Mutating a minibinder against a viral methyltransferase

The target is methylated-DNA--[protein]-cysteine S-methyltransferase from Megamimivirinae.

Target sequence: MDINIINTKLGKIKILSKNGFIYKAYFVEAGEKNKINDYSIADDVKDYFDGVSTKLLSNLKLKGTGFQKKVWKSIQKIPYGETKTYSEIAVEIGFPNSCRAVANACGQNKIALFVPCHRVVGKNNIGGYKWTTQRKKWLLEFEKNNSKLEILYLQNTPT

Starting binder: QDELEELIKQALKEMAEFAAAVKKSPNVTPEEAEQVVKLYMRKMKKYIRRRMRRRRRRRRRRRNQ

Modelled complex:
């Protein structure tokens, strides 16, 4: 069992991994001390929050019901800086009337950031987030702004 | 020798050239240009960090000589 505890702009994130596979990631209170056991995972998180990477590359191990895994795998396909509604996820997984159950599966997400449930929103509202709506708002705005900035960077970088 | 110092000198030169080019670009406002330059600086810091870590790993692994 490898443990990483990394400072971010949203607080400390604690990441549990084994054999290079992440199976838990969650925000913890400020009293926990920083710890880096896997620099590849730590670099993934740092590069995400620094805005230099729009992808988190670490491998995941999803543990949950068959329905939960369908939801989480669908969420993983949502591109950086984009969102989908709970209803859109329900349609994608083949259960179009399962919007509330999709929202519940989002709330049971065990791997913050890497399973990007912050990118799932309601039709007319931001929706909930397991790690507070303040963090969800920040992540959505951060990704939106950084997507625009990445485009400007690419347009002004010689090929 | 001073491979790291040469890497840093080259990076600083490239950042200055990039900053000058972005300032002249019609695609960006002055505020956007500042943000793009800051992003470039963070990308360069990542590149240097990874070069330093890779170099340190190679030296430690060669302790078995």
């Amino acid at each position: 069992m490898d443990i990483n505890i990394i400072n971010t702009k949203l607080g400390k994130i604690k990441i549990l991994s084994k054999n290079g596979f992440i199976y838990k990631a969650y925000f913890v209170e400020a009293g926990e001390k920083n710890k880096i056991n896997d620099y590849s995972i730590a670099d993934d998180v740092k590069d995400y929050f620094d805005g230099v990477s729009t992808k988190l590359l670490s491998n995941l191990k999803l543990k949950g019901t068959g329905f939960q895994k369908k939801v989480w795998k669908s969420i993983q396909k949502i591109p950086y800086g984009e969102t989908k509604t709970y209803s859109e996820i329900a349609v994608e997984i083949g259960f179009p009337n399962s919007c509330r159950a999709v929202a519940n599966a989002c709330g049971q997400n065990k791997i913050a950031l890497f399973v990007p449930c912050h990118r799932v929103v309601g039709k007319n509202n931001i929706g909930g987030y397991k790690w507070t709506t303040q963090r969800k708002k920040w992540l959505l705005e951060f990704e939106k702004n950084n997507s625009k900035l990445e485009i400007l960077y690419l347009q002004n970088t010689p090929t | 020798q001073d491979e790291l110092e040469e890497l840093i000198k080259q990076a600083l030169k490239e950042m200055a050239e990039f900053a000058a080019a972005v300032k002249k670009s019609p695609n960006v406002t002055p505020e956007e240009a500042e943000q793009v330059v800051k992003l470039y600086m963070r990308k360069m810091k990542k590149y240097i960090r990874r070069r330093m870590r890779r170099r340190r790993r190679r030296r430690r692994r060669r302790r078995n000589q």

Every structure and binding outcome here is computed, not measured.

1. Q: How is the binder mutant F18->I, V28->L, Q35->A predicted to fare against the starting design?
A: Better, and it becomes the baseline. In helix 1, F18 lies against target Y153, whereas I18 meets target T157 and P158. Loop residue L28 keeps valine's contact with target L152 and also reaches N156. In helix 2, A35 still touches target L149, though binder V36 no longer does. A closer nonpolar fit may explain the gain, but no single mutation can be credited.

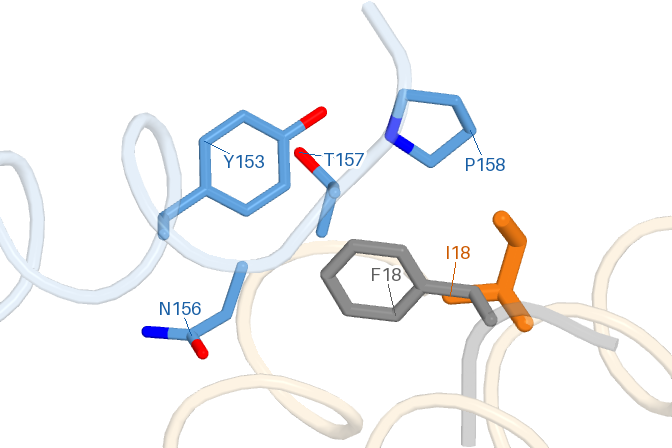
F18->I near target Y153, T157 and P158, with the old side chain gray, the new one orange and target residues blue. These views use one predicted model apiece and draw its polar contacts as dashes; the description keeps to bonds found in a majority of the models.

2. Q: Might V22->I, A35->I be expected to bind more poorly than the baseline?
A: Yes, much more poorly, so neither is kept. Position 22 only grazes target N156 and T157 either way, and I35 still meets target L149. Binder S25 loses its hydrogen bond to target N156, while salt bridges along helix 2 rearrange. The added bulk may shift the binder.

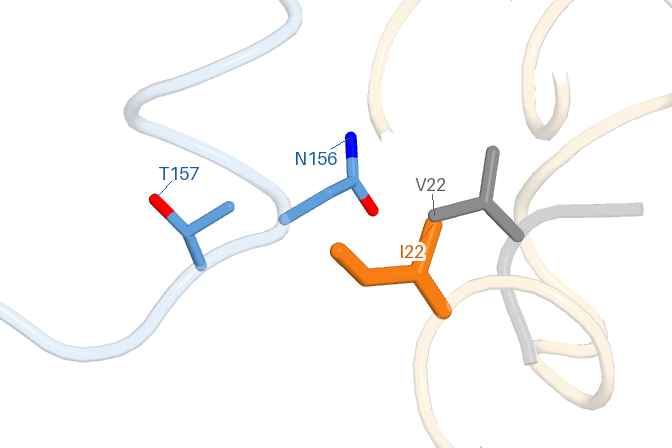
V22->I beside target N156 and T157.

3. Q: Is A35->F, R50->L predicted to be a stronger or weaker binder than the baseline?
A: Far weaker, and it is dropped. In helix 2, L50 cannot form arginine's salt bridge to target D47. F35 touches target L149, but binder L39 loses that contact, which suggests the ring crowds its neighbor.

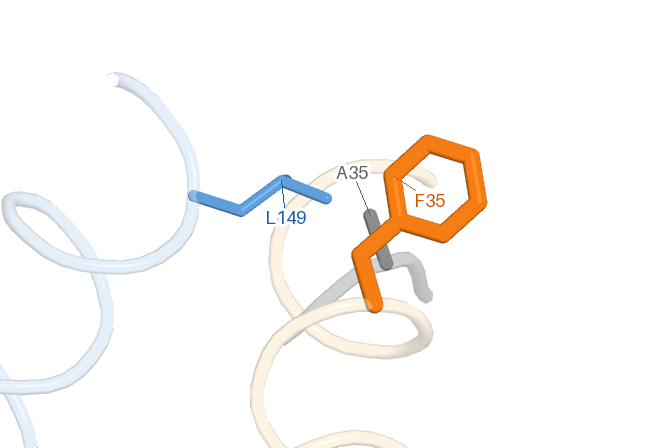
A35->F beside target L149.

4. Q: Would A35->E, K46->R, R53->Y be expected to raise or lower binding?
A: Neither, so the baseline stays. In helix 2, E35 still meets target L149, and R46 preserves lysine's positive charge, its salt bridge to target D47 and its contact with V52. Y53 only brushes target Y39 and D43, giving up arginine's salt bridge to D43, which therefore looks dispensable.

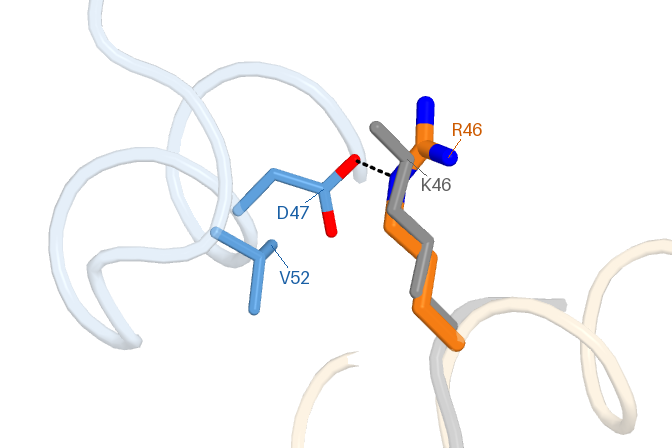
K46->R beside target D47 and V52.

5. Q: Is the prediction for L28->F, L39->F better, worse or a tie?
A: Much worse; no reliable complex emerges, and both are discarded. In the baseline, L28 rests against target L152 and N156, and L39, in helix 2, against target L149 and Y153. Rigid rings may not fit where leucines do, but there are no new contacts to check.

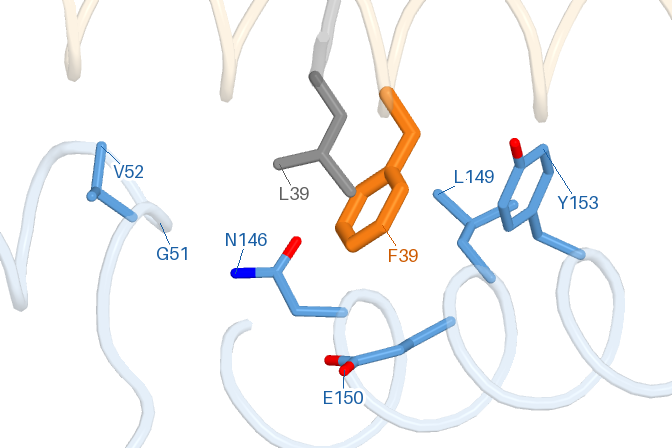
L39->F near target V52, L149, E150 and Y153.

6. Q: How is V36->Y, Y40->D, R42->A predicted to fare against the baseline?
A: Far worse, with no dependable binding arrangement, so it is set aside. These helix 2 mutations enlarge the valine touching target L152 and Y153, replace a ring beside Y153 with a negative charge, and remove arginine's hydrogen bond to the target D50 backbone. Any of them could be responsible.

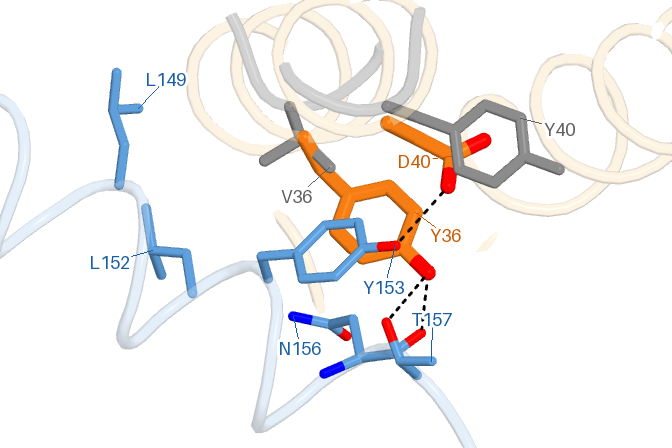
V36->Y and Y40->D near target L149, L152 and Y153.

7. Q: Might L28->F, K46->R, R49->L be expected to bind more poorly?
A: Yes, far more poorly; it cannot be placed reliably and is dropped. Leucine at 49, in helix 2, cannot make arginine's salt bridges to target D43 and D47. K46->R is tolerated in mutant 4, whereas L28->F also appears in mutant 5, making the loop's phenylalanine a suspect, though an unproven one.

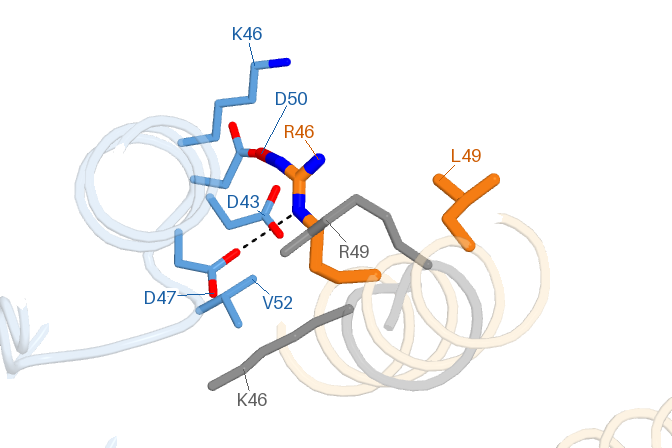
K46->R and R49->L near target D43, K46 and D47.

8. Q: Is R49->K, R50->F, R53->D predicted to be stronger or weaker than the baseline?
A: About on par, and the baseline stands. The arginines form salt bridges with target D43 and D47, and R53 also touches target Y39. None of their replacements holds a lasting contact, and binder K46 loses target V52. This charged stretch apparently contributes less than its contacts suggest.

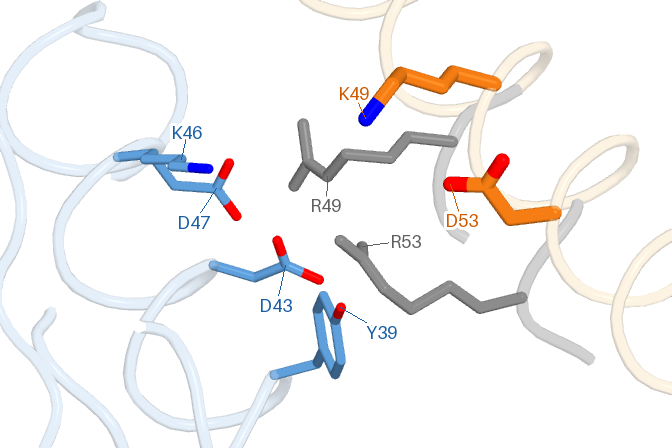
R49->K and R53->D near target Y39, D43, K46 and D47.

9. Q: Would R42->Q, K43->M be expected to raise or lower binding?
A: Lower it sharply; no trustworthy complex forms, and neither is kept. In the baseline, R42 hydrogen-bonds to the target D50 backbone, while K43, next along helix 2, lies against target V52 and Y153 and forms a salt bridge with E150. Both replacements are neutral, so positive charge may matter here.

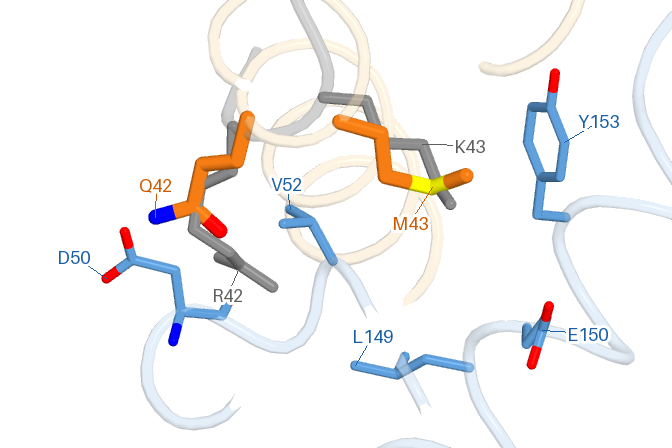
K43->M and R42->Q near target D50, V52, E150 and Y153.

10. Q: Is the prediction for K38->G, K46->S, R53->H better, worse or a tie?
A: Better, and all three enter the baseline. Position 38, in helix 2, has no stable target contact before or after. S46 and H53 trade salt bridges for hydrogen bonds to target D47 and D43 respectively, still touching target V52 and Y39. Binder R50 gains a hydrogen bond to the target D43 backbone and a salt bridge to D44, while L28 loses target L152. Shorter side chains may let the helix settle closer.

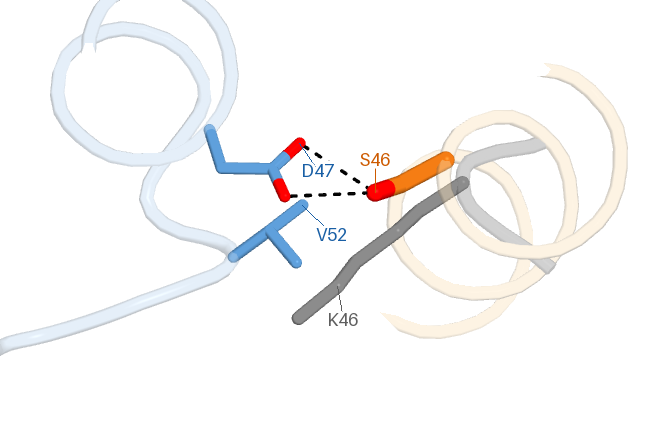
K46->S beside target D47 and V52.

11. Q: How is D2->P, Y40->G predicted to fare against the baseline?
A: Better, so both are carried forward. Position 2, at the start of helix 1, makes no steady target contact either way. Y40 lies against target Y153, which G40 hardly reaches, and binder I18 now favors target T157 over P158. The tyrosine appears unnecessary, but the contacts do not explain the gain.

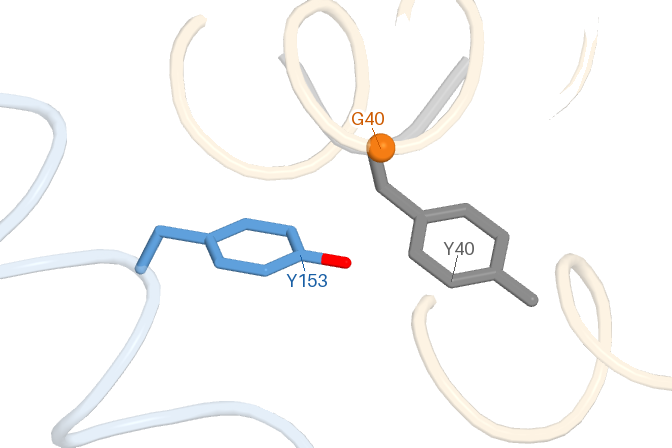
Y40->G beside target Y153.

12. Q: Might Q1->S, M15->F, R56->E be expected to bind more poorly?
A: No; binding should be similar, and the baseline is unchanged. Positions 1, at the chain's tip, and 15, in helix 1, have no lasting target contact before or after. E56, in helix 2, loses arginine's hydrogen bond to target Y39, apparently at little cost.

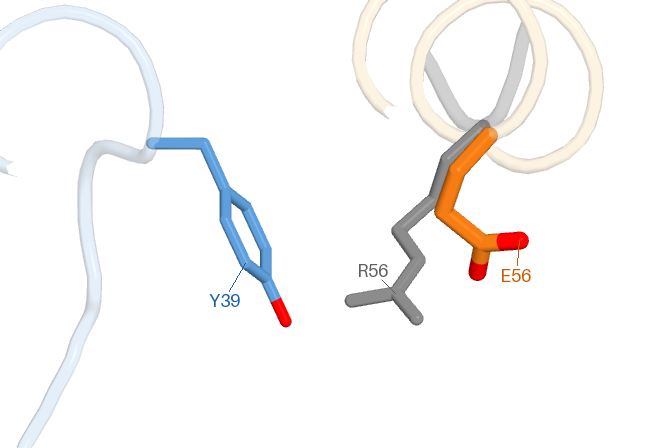
R56->E near target Y39.

13. Q: Is E17->Q, R42->K, R50->Y predicted to be stronger or weaker than the baseline?
A: Neither, and it is not adopted. Position 17, in helix 1, still just brushes target P158. K42 touches target D50 without arginine's backbone hydrogen bond and sits near the like-charged target K9. Y50 gives up the links to target D43, D44 and D47, and binder K43 loses its hydrogen bond to the target V52 backbone. Retaining positive charge at 42 may be enough.

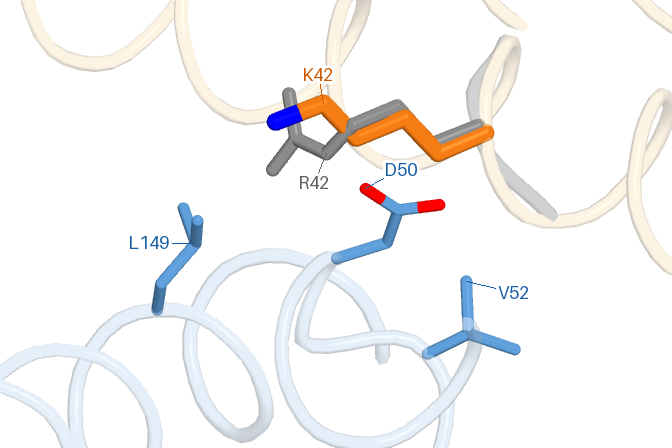
R42->K near target D50, V52 and L149.

14. Q: Would V22->I, S25->R, K43->R be expected to raise or lower binding?
A: Lower it, most likely, so the baseline stays. I22 only skims target N156 and T157, and R43 reproduces lysine's contacts. In the loop, R25 touches target N156 without serine's hydrogen bond. Binder L28 regains target L152, but I18 loses T157. Mutant 2 shares both V22->I and the lost hydrogen bond, so either may contribute.

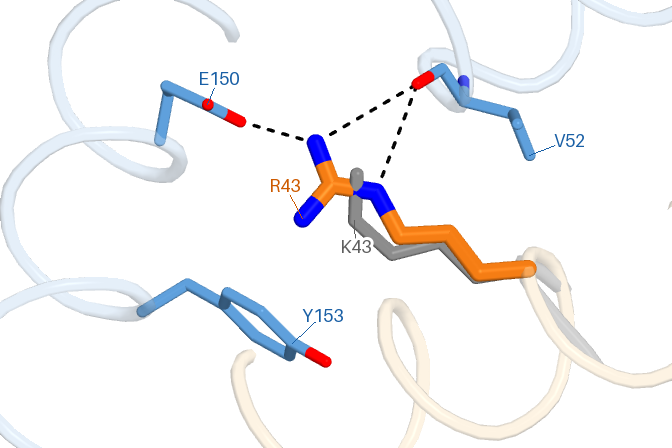
K43->R beside target V52, E150 and Y153.

15. Q: Is the prediction for V22->N, A35->F, V36->W better, worse or a tie?
A: Far worse, and it is discarded. N22 loses valine's faint contact with target N156. F35 still meets target L149, while W36 keeps target Y153 but loses L152. Binder I18, L28 and L39 also lose target T157, N156 and L149 respectively, suggesting that the large rings wedge the surfaces apart.

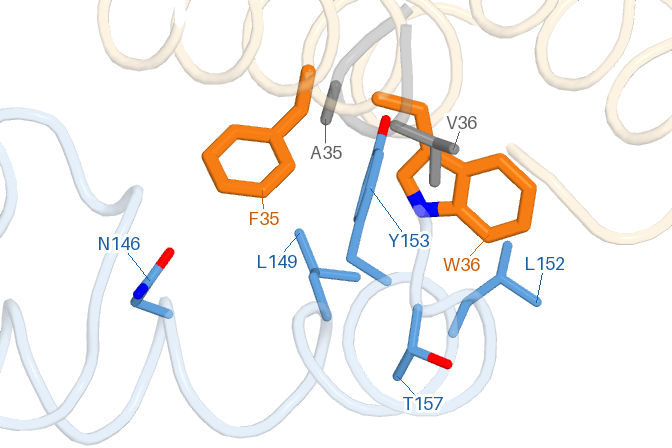
V36->W and A35->F near target L149, L152 and Y153.

16. Q: How is V22->Y, A35->R, L39->W predicted to fare against the baseline?
A: Far worse, so none is kept. Y22 now lies against target Y153 and N156, and R35 still meets target L149. W39 keeps leucine's partners, adds target V52 and E150, and hydrogen-bonds to the target G51 backbone. However, binder K43 loses target Y153 and its salt bridge to E150, and I18 loses target T157. The new contacts seem to displace more useful ones.

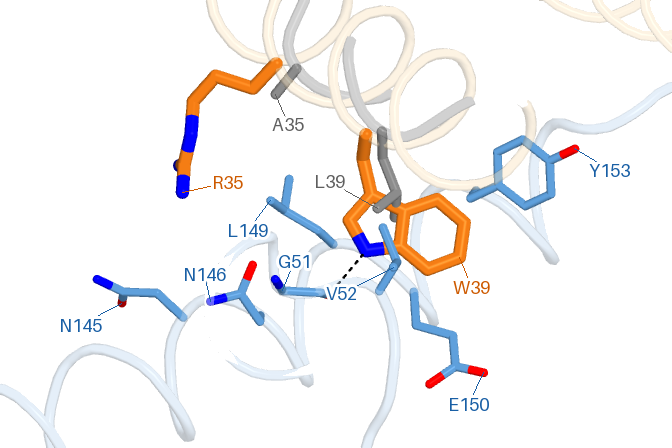
L39->W and A35->R near target G51, V52, L149, E150 and Y153.

The best design overall is mutant 11, which carries D2->P, F18->I, V28->L, Q35->A, K38->G, Y40->G, K46->S and R53->H. It is predicted to bind far better than the starting design, with a confidently modelled interface.

Final binder: QPELEELIKQALKEMAEIAAAVKKSPNLTPEEAEAVVGLGMRKMKSYIRRRMHRRRRRRRRRRNQ

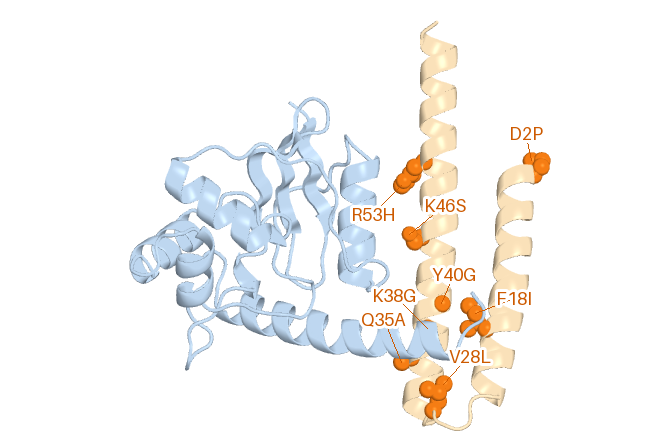
The whole final complex, with the target pale blue, the binder pale orange and the mutated side chains as orange spheres.

The predictions favor compact nonpolar side chains against the target helix bearing L149, L152 and Y153: binder A35, V36 and L39, with E32 alongside. Beyond these, I18 meets target T157, while L28 and the hydrogen-bonding S25 meet target N156. They also favor positive charge at binder 42, beside target D50, and at 43, where lysine pairs with target E150 and lies against V52 and Y153.

Facing the target's acidic D43, D44 and D47, the predictions are more permissive. Polar S46 and H53 suit this region, and binder arginines 49, 50 and 56 can give up their contacts with little predicted change.

The features to avoid are aromatic rings at binder 28, 35, 36 and 39, isoleucine or arginine at 35, replacements for V22 or S25, and neutral residues at 42 and 43. Each appears only in mutants predicted to bind worse, although always alongside other mutations, so its individual effect remains an inference.